Biochemist: The target is an SCP2 domain-containing protein from Alphaproteobacteria: MFLKLVEKDERRETLSEMARYLNTNFIISTIDTEYLVNIEKGSVTTVQEGPFVMPSYNFKLTAPKDEWLKFLQPIPQPGSHDIIAMLRRKVLKFDGDLHPLMSHLLYFKLLLASLRPQEKEI

The starting binder is a nanobody, numbered sequentially along its chain: QVQLQESGGGLVQPGGSLRLSCAASGDVSKLDILGWYRQSPGKQRELVATILTFMPPNHVYSVKGRFTISRENAKNAWYLQMNSLKPEDTGVYYCHAYSSDYGDSWGQGTQVTVSS

A model of the two together, with the target as the first chain:
Amino acid sequence: MFLKLVEKDERRETLSEMARYLNTNFIISTIDTEYLVNIEKGSVTTVQEGPFVMPSYNFKLTAPKDEWLKFLQPIPQPGSHDIIAMLRRKVLKFDGDLHPLMSHLLYFKLLLASLRPQEKEI
Amino acid sequence: QVQLQESGGGLVQPGGSLRLSCAASGDVSKLDILGWYRQSPGKQRELVATILTFMPPNHVYSVKGRFTISRENAKNAWYLQMNSLKPEDTGVYYCHAYSSDYGDSWGQGTQVTVSS
């Protein structure tokens, strides 16, 4: 589901400039599966699929797989289109350090949205 | 859409304090995130403090312990209290609001200068 974040993609390659000072790591959790994402200078360098034993990470985003699938639709419905909307609906949980996420909120929104299929790919 | 207006910037000696205010008008019903950012010369705009409005009142975040964000729900306003100011705190301070419905809104910025 999220392993594709490390693959080359024009949408992700252009994002690095807007977050060139961002170095962080975070977990995306579907509850049953965890993905550890490392970012260096605004670029995703690795994505590792769990399970993990005592992983080191700055923050964690947890939602059921079904909610992530709604977010990842090509054109998601309002309320599932934005991780802040998902947090407000309490279907997404946040744990850890808010600073990396809030400092680069647009970057993270676009990074995660880059996994959505483009209209041509459907 | 919201309009944001900062106030309270100015010149202060090192070790002094300032309180910045942000007043919001327009469609204020859907603000999910309230915050303060700053930009020093030659640097990118950076987060200073933020509040997630849909969380308990004690869910505030500040990058520095000398800076405290607070909000006043009745007035659609939020504040940045800056204590023990240092020359490196000099910059333009922007209030920020975010809505999942209409995105980011920014104030025009207020200059804070900490001069020895």

Structural biologist: Every structure and binding outcome here is a prediction from modelled complexes, not a measurement.

Biochemist: Do glutamine in place of the binder's Thr50 and glutamate in place of Tyr98 enhance affinity over the starting design, our reference?

Structural biologist: No, predicted affinity is diminished. In CDR2, Gln50 still rests against the target's Met102. In CDR3, Tyr98 hydrogen-bonds to the target's Asp82 and Lys109 and contacts Ile84 and Leu105. Glutamate forms a salt bridge with Lys109, but loses that packing and brings negative charge near Asp82. Either mutation could contribute.

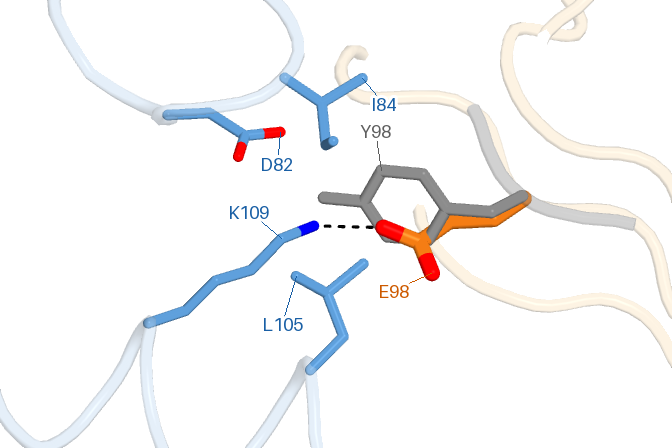
Glutamate in place of Tyr98 near the target's Asp82, Ile84, Leu105 and Lys109, with the old side chain gray, the new orange and target residues blue. In every panel, a dashed line is a polar contact in that particular model; some don't hold up in repeat predictions, and the text doesn't count them.

Biochemist: Are isoleucine in place of Val28 and valine in place of Ile33 likely to hurt the interaction?

Structural biologist: No, they are predicted to help, and this becomes the reference. Both lie in CDR1, where residue 28 makes no lasting target contact either way. Val33 keeps the target's Met102 but loses Ile84, so the contacts don't explain the gain.

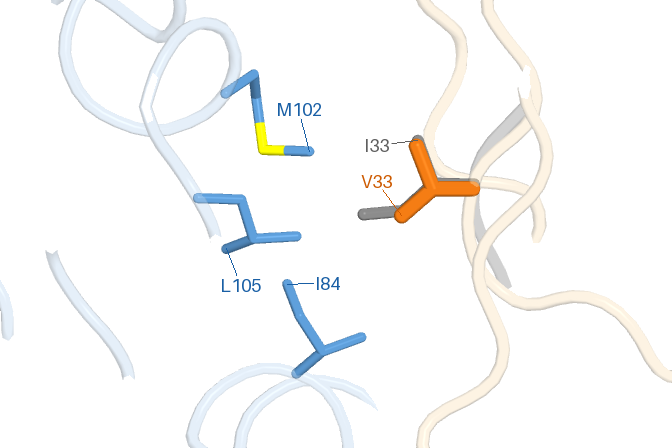
Valine in place of Ile33, with the target's Ile84, Met102 and Leu105.

Biochemist: How does binding shift with glycine in place of Leu31 and asparagine in place of Ser100?

Structural biologist: Predicted binding shifts sharply downward, with no reliable docking arrangement. Leu31 in CDR1 only grazes the target's Arg88, while Ser100 in CDR3 nestles against Asp82 and Ala85, its backbone hydrogen-bonded to His81. Asparagine might crowd that spot, or glycine might loosen CDR1.

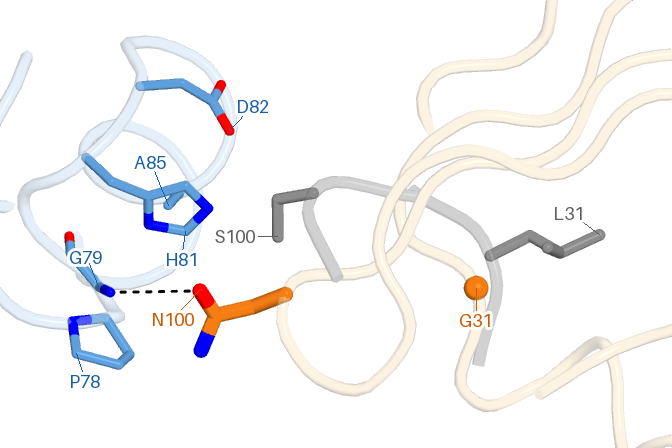
Asparagine in place of Ser100 and glycine in place of Leu31, with the target's His81, Asp82 and Ala85.

Biochemist: What would you expect from tyrosine in place of Leu52?

Structural biologist: Expect much weaker binding; the complex cannot be modelled with confidence. Leu52 in CDR2 leans on the target's Met102, and a larger ring with a polar tip may fit that greasy surface poorly.

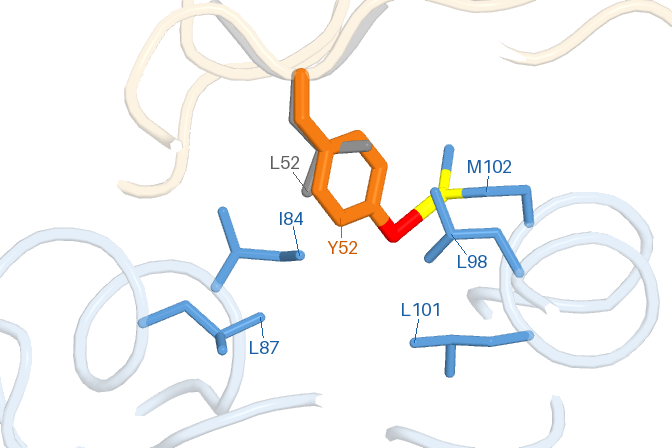
Tyrosine in place of Leu52, with the target's Leu98, Leu101 and Met102.

Biochemist: Evaluate tyrosine in place of Phe54.

Structural biologist: It probably matches the reference, which stays. This CDR2 ring still meets the target's Leu87 and Arg88, trading contact with Ile84 for a hydrogen bond to Arg88, while the binder's Met55 reaches the target's Phe94. Gains and losses plausibly cancel.

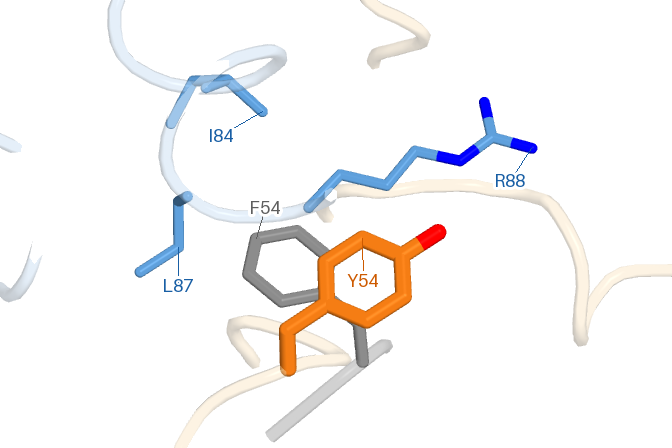
Tyrosine in place of Phe54, with the target's Ile84, Leu87 and Arg88.

Biochemist: Are phenylalanine in place of Tyr98 and proline in place of Ser100 gain-of-affinity mutations?

Structural biologist: No, predicted affinity falls steeply, and no dependable complex emerges. Phenylalanine lacks the hydroxyl that can bond to the target's Asp82 and Lys109. Proline constrains the backbone near the target's His81 and has no amide hydrogen to donate. Their effects can't be separated.

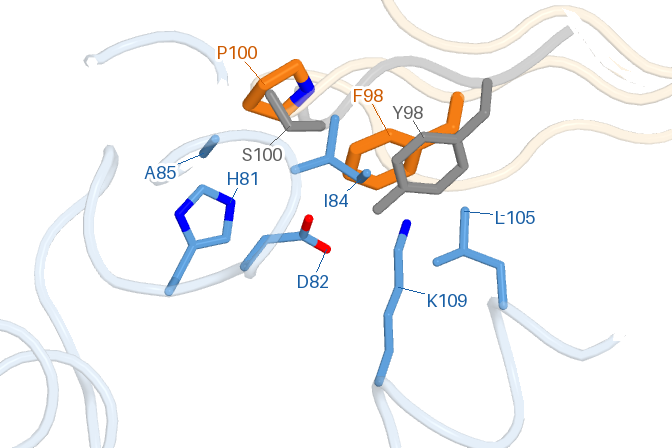
Phenylalanine in place of Tyr98 and proline in place of Ser100, with the target's His81, Asp82 and Lys109.

Biochemist: Does methionine in place of Tyr98 enhance affinity?

Structural biologist: No, predicted affinity is greatly diminished. Methionine still touches the target's Leu105, but loses Ile84 and the hydrogen bonds to Asp82 and Lys109. This site appears to need both a broad ring and a polar tip.

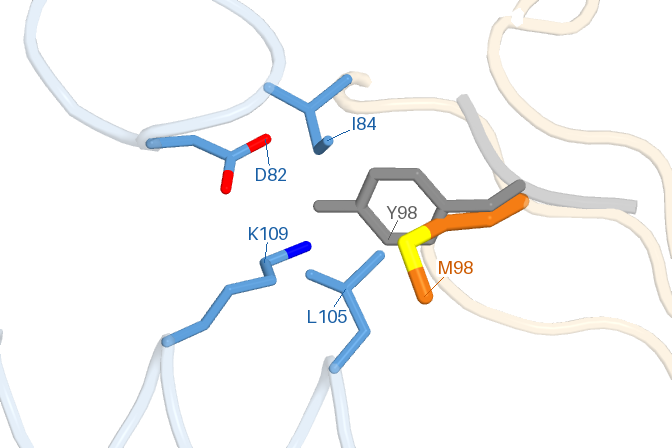
Methionine in place of Tyr98, with the target's Asp82, Ile84, Leu105 and Lys109.

Biochemist: Is alanine in place of Ser100 likely to hurt?

Structural biologist: No, it should help, according to the prediction, and becomes the reference. Alanine leaves the target's Ala85 but stays against Asp82, and its backbone now bonds to Lys109 as well as His81. The binder's Val33 gains the target's Ile84, and Tyr98 gains Leu106. A small methyl group may let the loop seat better.

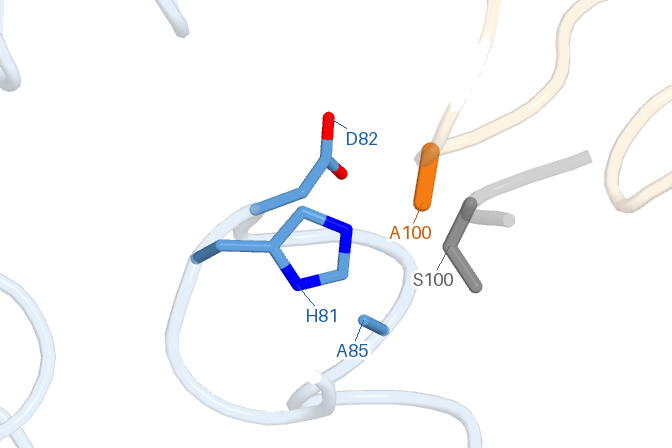
Alanine in place of Ser100, with the target's His81, Asp82 and Ala85.

Biochemist: How does binding shift with alanine in place of Val33 and arginine in place of Thr50?

Structural biologist: Far downward in the prediction, without a trustworthy binding geometry. In the reference, Val33 touches the target's Ile84, Met102 and Leu105, and Thr50 touches Met102. Alanine could leave a gap in this hydrophobic patch, and arginine could bury a charge there.

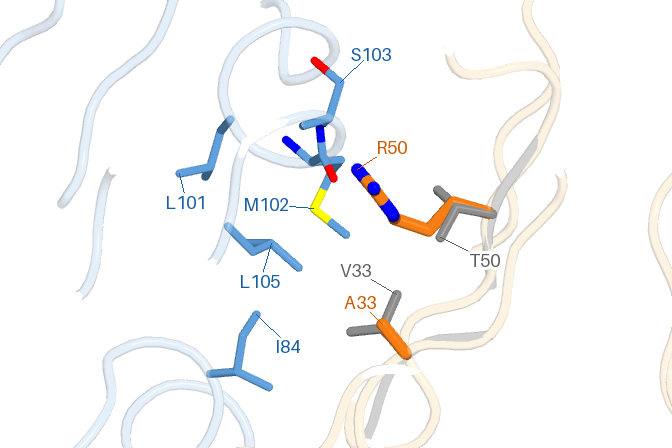
Arginine in place of Thr50 and alanine in place of Val33, laid onto the earlier design's pose, with the target's Ile84, Met102 and Leu105.

Biochemist: What would you expect from leucine in place of Ala100 and serine in place of Asp104?

Structural biologist: Expect far weaker binding. Leucine adds contact with the target's Ile84 and Ala85 but loses the backbone bonds to His81 and Lys109, perhaps because its bulk displaces the loop. Also in CDR3, Ser104 gives up a faint contact with the target's Leu106 and may share responsibility.

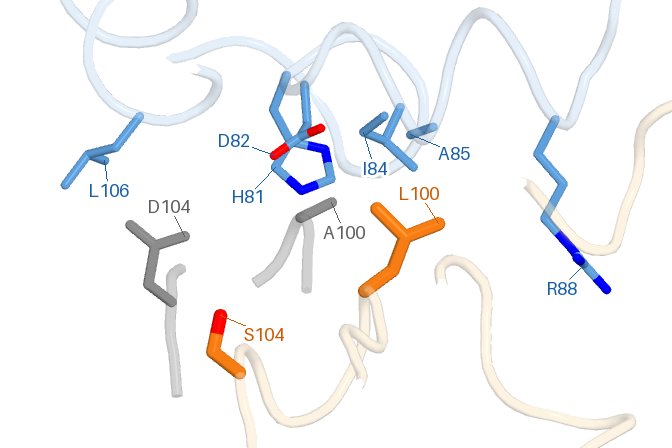
Leucine in place of Ala100 and serine in place of Asp104, with the target's His81, Ile84, Ala85 and Leu106.

Biochemist: Evaluate glutamine in place of Asp101.

Structural biologist: It probably underperforms the reference by a wide margin. Asp101 in CDR3 hydrogen-bonds to the target's His81, whereas the longer, neutral glutamine finds no stable partner. The binder's Ala100 also loses its bond to the target's Lys109, and new contacts elsewhere apparently don't compensate.

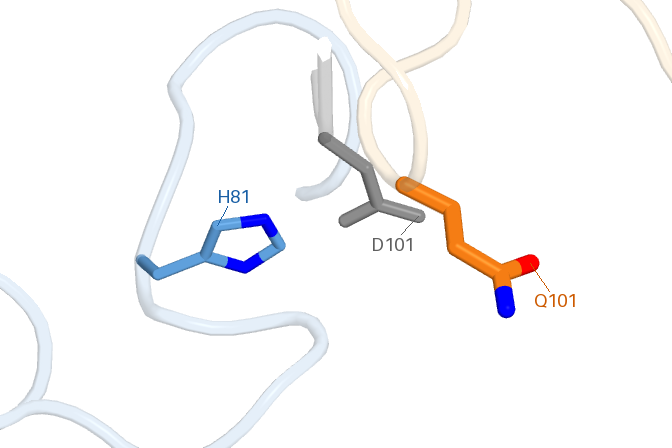
Glutamine in place of Asp101, with the target's His81.

Biochemist: Are isoleucine in place of Leu31 and isoleucine in place of Val33 gain-of-affinity mutations?

Structural biologist: No, they greatly reduce predicted affinity. Ile31 loses leucine's light touch on the target's Arg88, and Ile33 keeps Ile84 but loses Met102 and Leu105. The binder's Ala100 and Asp101 lose their bonds to Lys109 and His81, suggesting that one or both CDR1 mutations disturb how CDR3 sits.

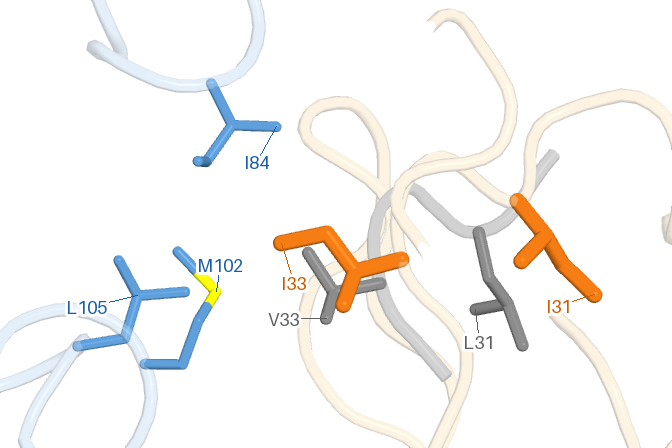
Isoleucine in place of both Val33 and Leu31, with the target's Ile84, Met102 and Leu105.

Biochemist: Do glycine in place of Asp32 and phenylalanine in place of Thr50 enhance affinity?

Structural biologist: Yes, predicted affinity is enhanced, making this the reference. Phe50 spans the target's Leu98 and Met102, and the binder's framework Leu47 gains a backbone bond to His99, though Val33 loses Met102. Gly32 in CDR1 gives up a salt bridge to the target's Arg88 and only brushes Ile84. Wider hydrophobic coverage could explain the gain, but neither mutation appears alone.

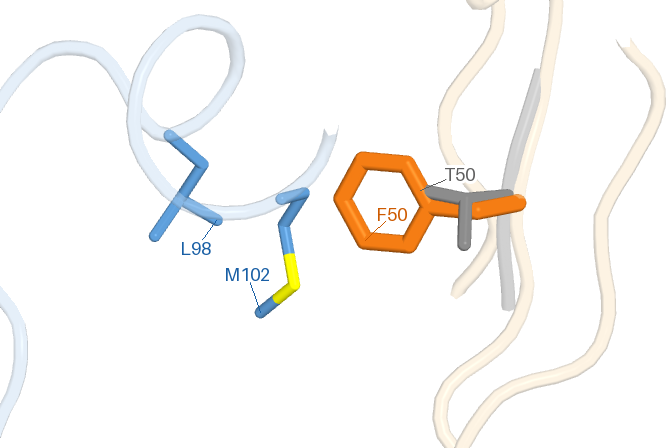
Phenylalanine in place of Thr50, with the target's Leu98 and Met102.

Biochemist: Is alanine in place of Asp101 likely to hurt?

Structural biologist: Yes, it is predicted to weaken binding. The hydrogen bond to the target's His81 disappears, with nothing replacing it. Since shorter alanine and longer glutamine both lose it, aspartate's reach and charge seem to suit this histidine.

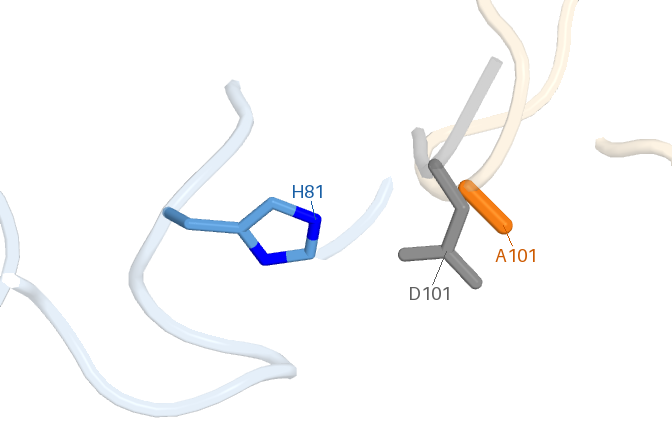
Alanine in place of Asp101, with the target's His81.

Biochemist: How does binding shift with phenylalanine in place of Val33?

Structural biologist: Predicted binding drops a long way. The ring reaches the target's Met102 but abandons Ile84 and Leu105, and the binder's Ala100 and Asp101 lose their hydrogen bonds. It is probably too bulky for the space valine occupies.

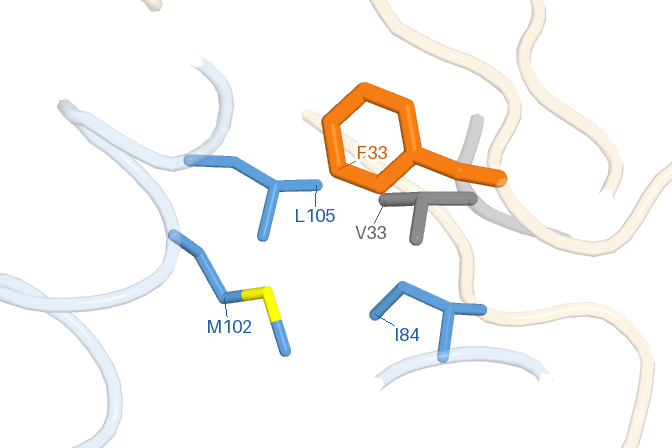
Phenylalanine in place of Val33, with the target's Ile84, Met102 and Leu105.

Biochemist: What would you expect from histidine in place of Leu52?

Structural biologist: Expect much weaker binding. Histidine loses the target's Met102 and just skims Leu98, while the binder's Leu47 loses its bond to His99. As with tyrosine, a ring bearing polar atoms seems a poor substitute for leucine here.

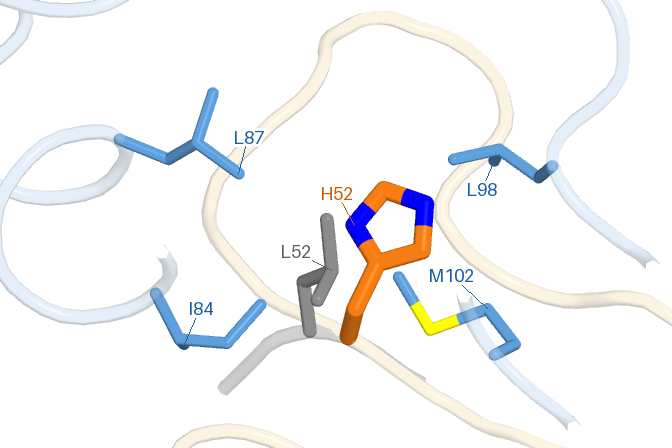
Histidine in place of Leu52, with the target's Leu98 and Met102.

Biochemist: Which design is best overall?

Structural biologist: The one carrying Ile28, Gly32, Val33, Phe50 and Ala100, predicted to bind far better than the start, with a confidently modelled interface: QVQLQESGGGLVQPGGSLRLSCAASGDISKLGVLGWYRQSPGKQRELVAFILTFMPPNHVYSVKGRFTISRENAKNAWYLQMNSLKPEDTGVYYCHAYSADYGDSWGQGTQVTVSS

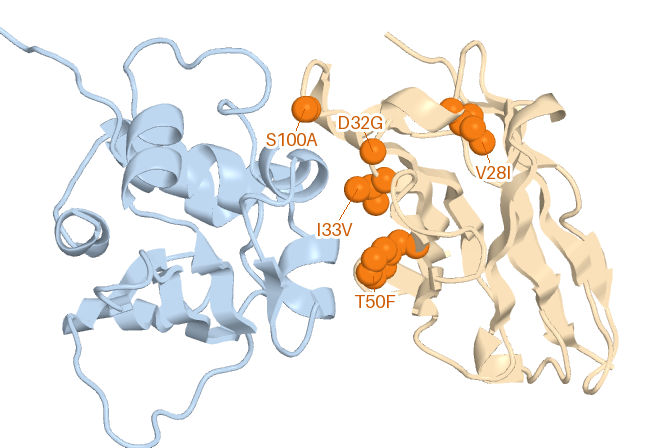
The whole final complex, with the target pale blue, the binder pale orange and side chains that differ from the start as orange spheres.

Biochemist: What does this target want from a binder?

Structural biologist: The predictions favor hydrophobic coverage of its helices. The binder's Val33 fits against the target's Ile84 and Leu105, Phe50 covers Leu98 and Met102, and Leu47 and Leu52 also meet Met102. Phenylalanine or tyrosine at 54 lies against Leu87 and Arg88.

At the target's polar loop, they favor the binder's Tyr98, which bonds to Asp82 while packing on the helices, a small alanine at 100 with its backbone bonded to Lys109, and Asp101 paired with His81.

They argue against bulk at binder position 33, polar rings at 52, and replacing Tyr98 or Asp101. Larger residues at 100 and charge at 50 also look unfavorable, though that evidence comes only from paired mutations.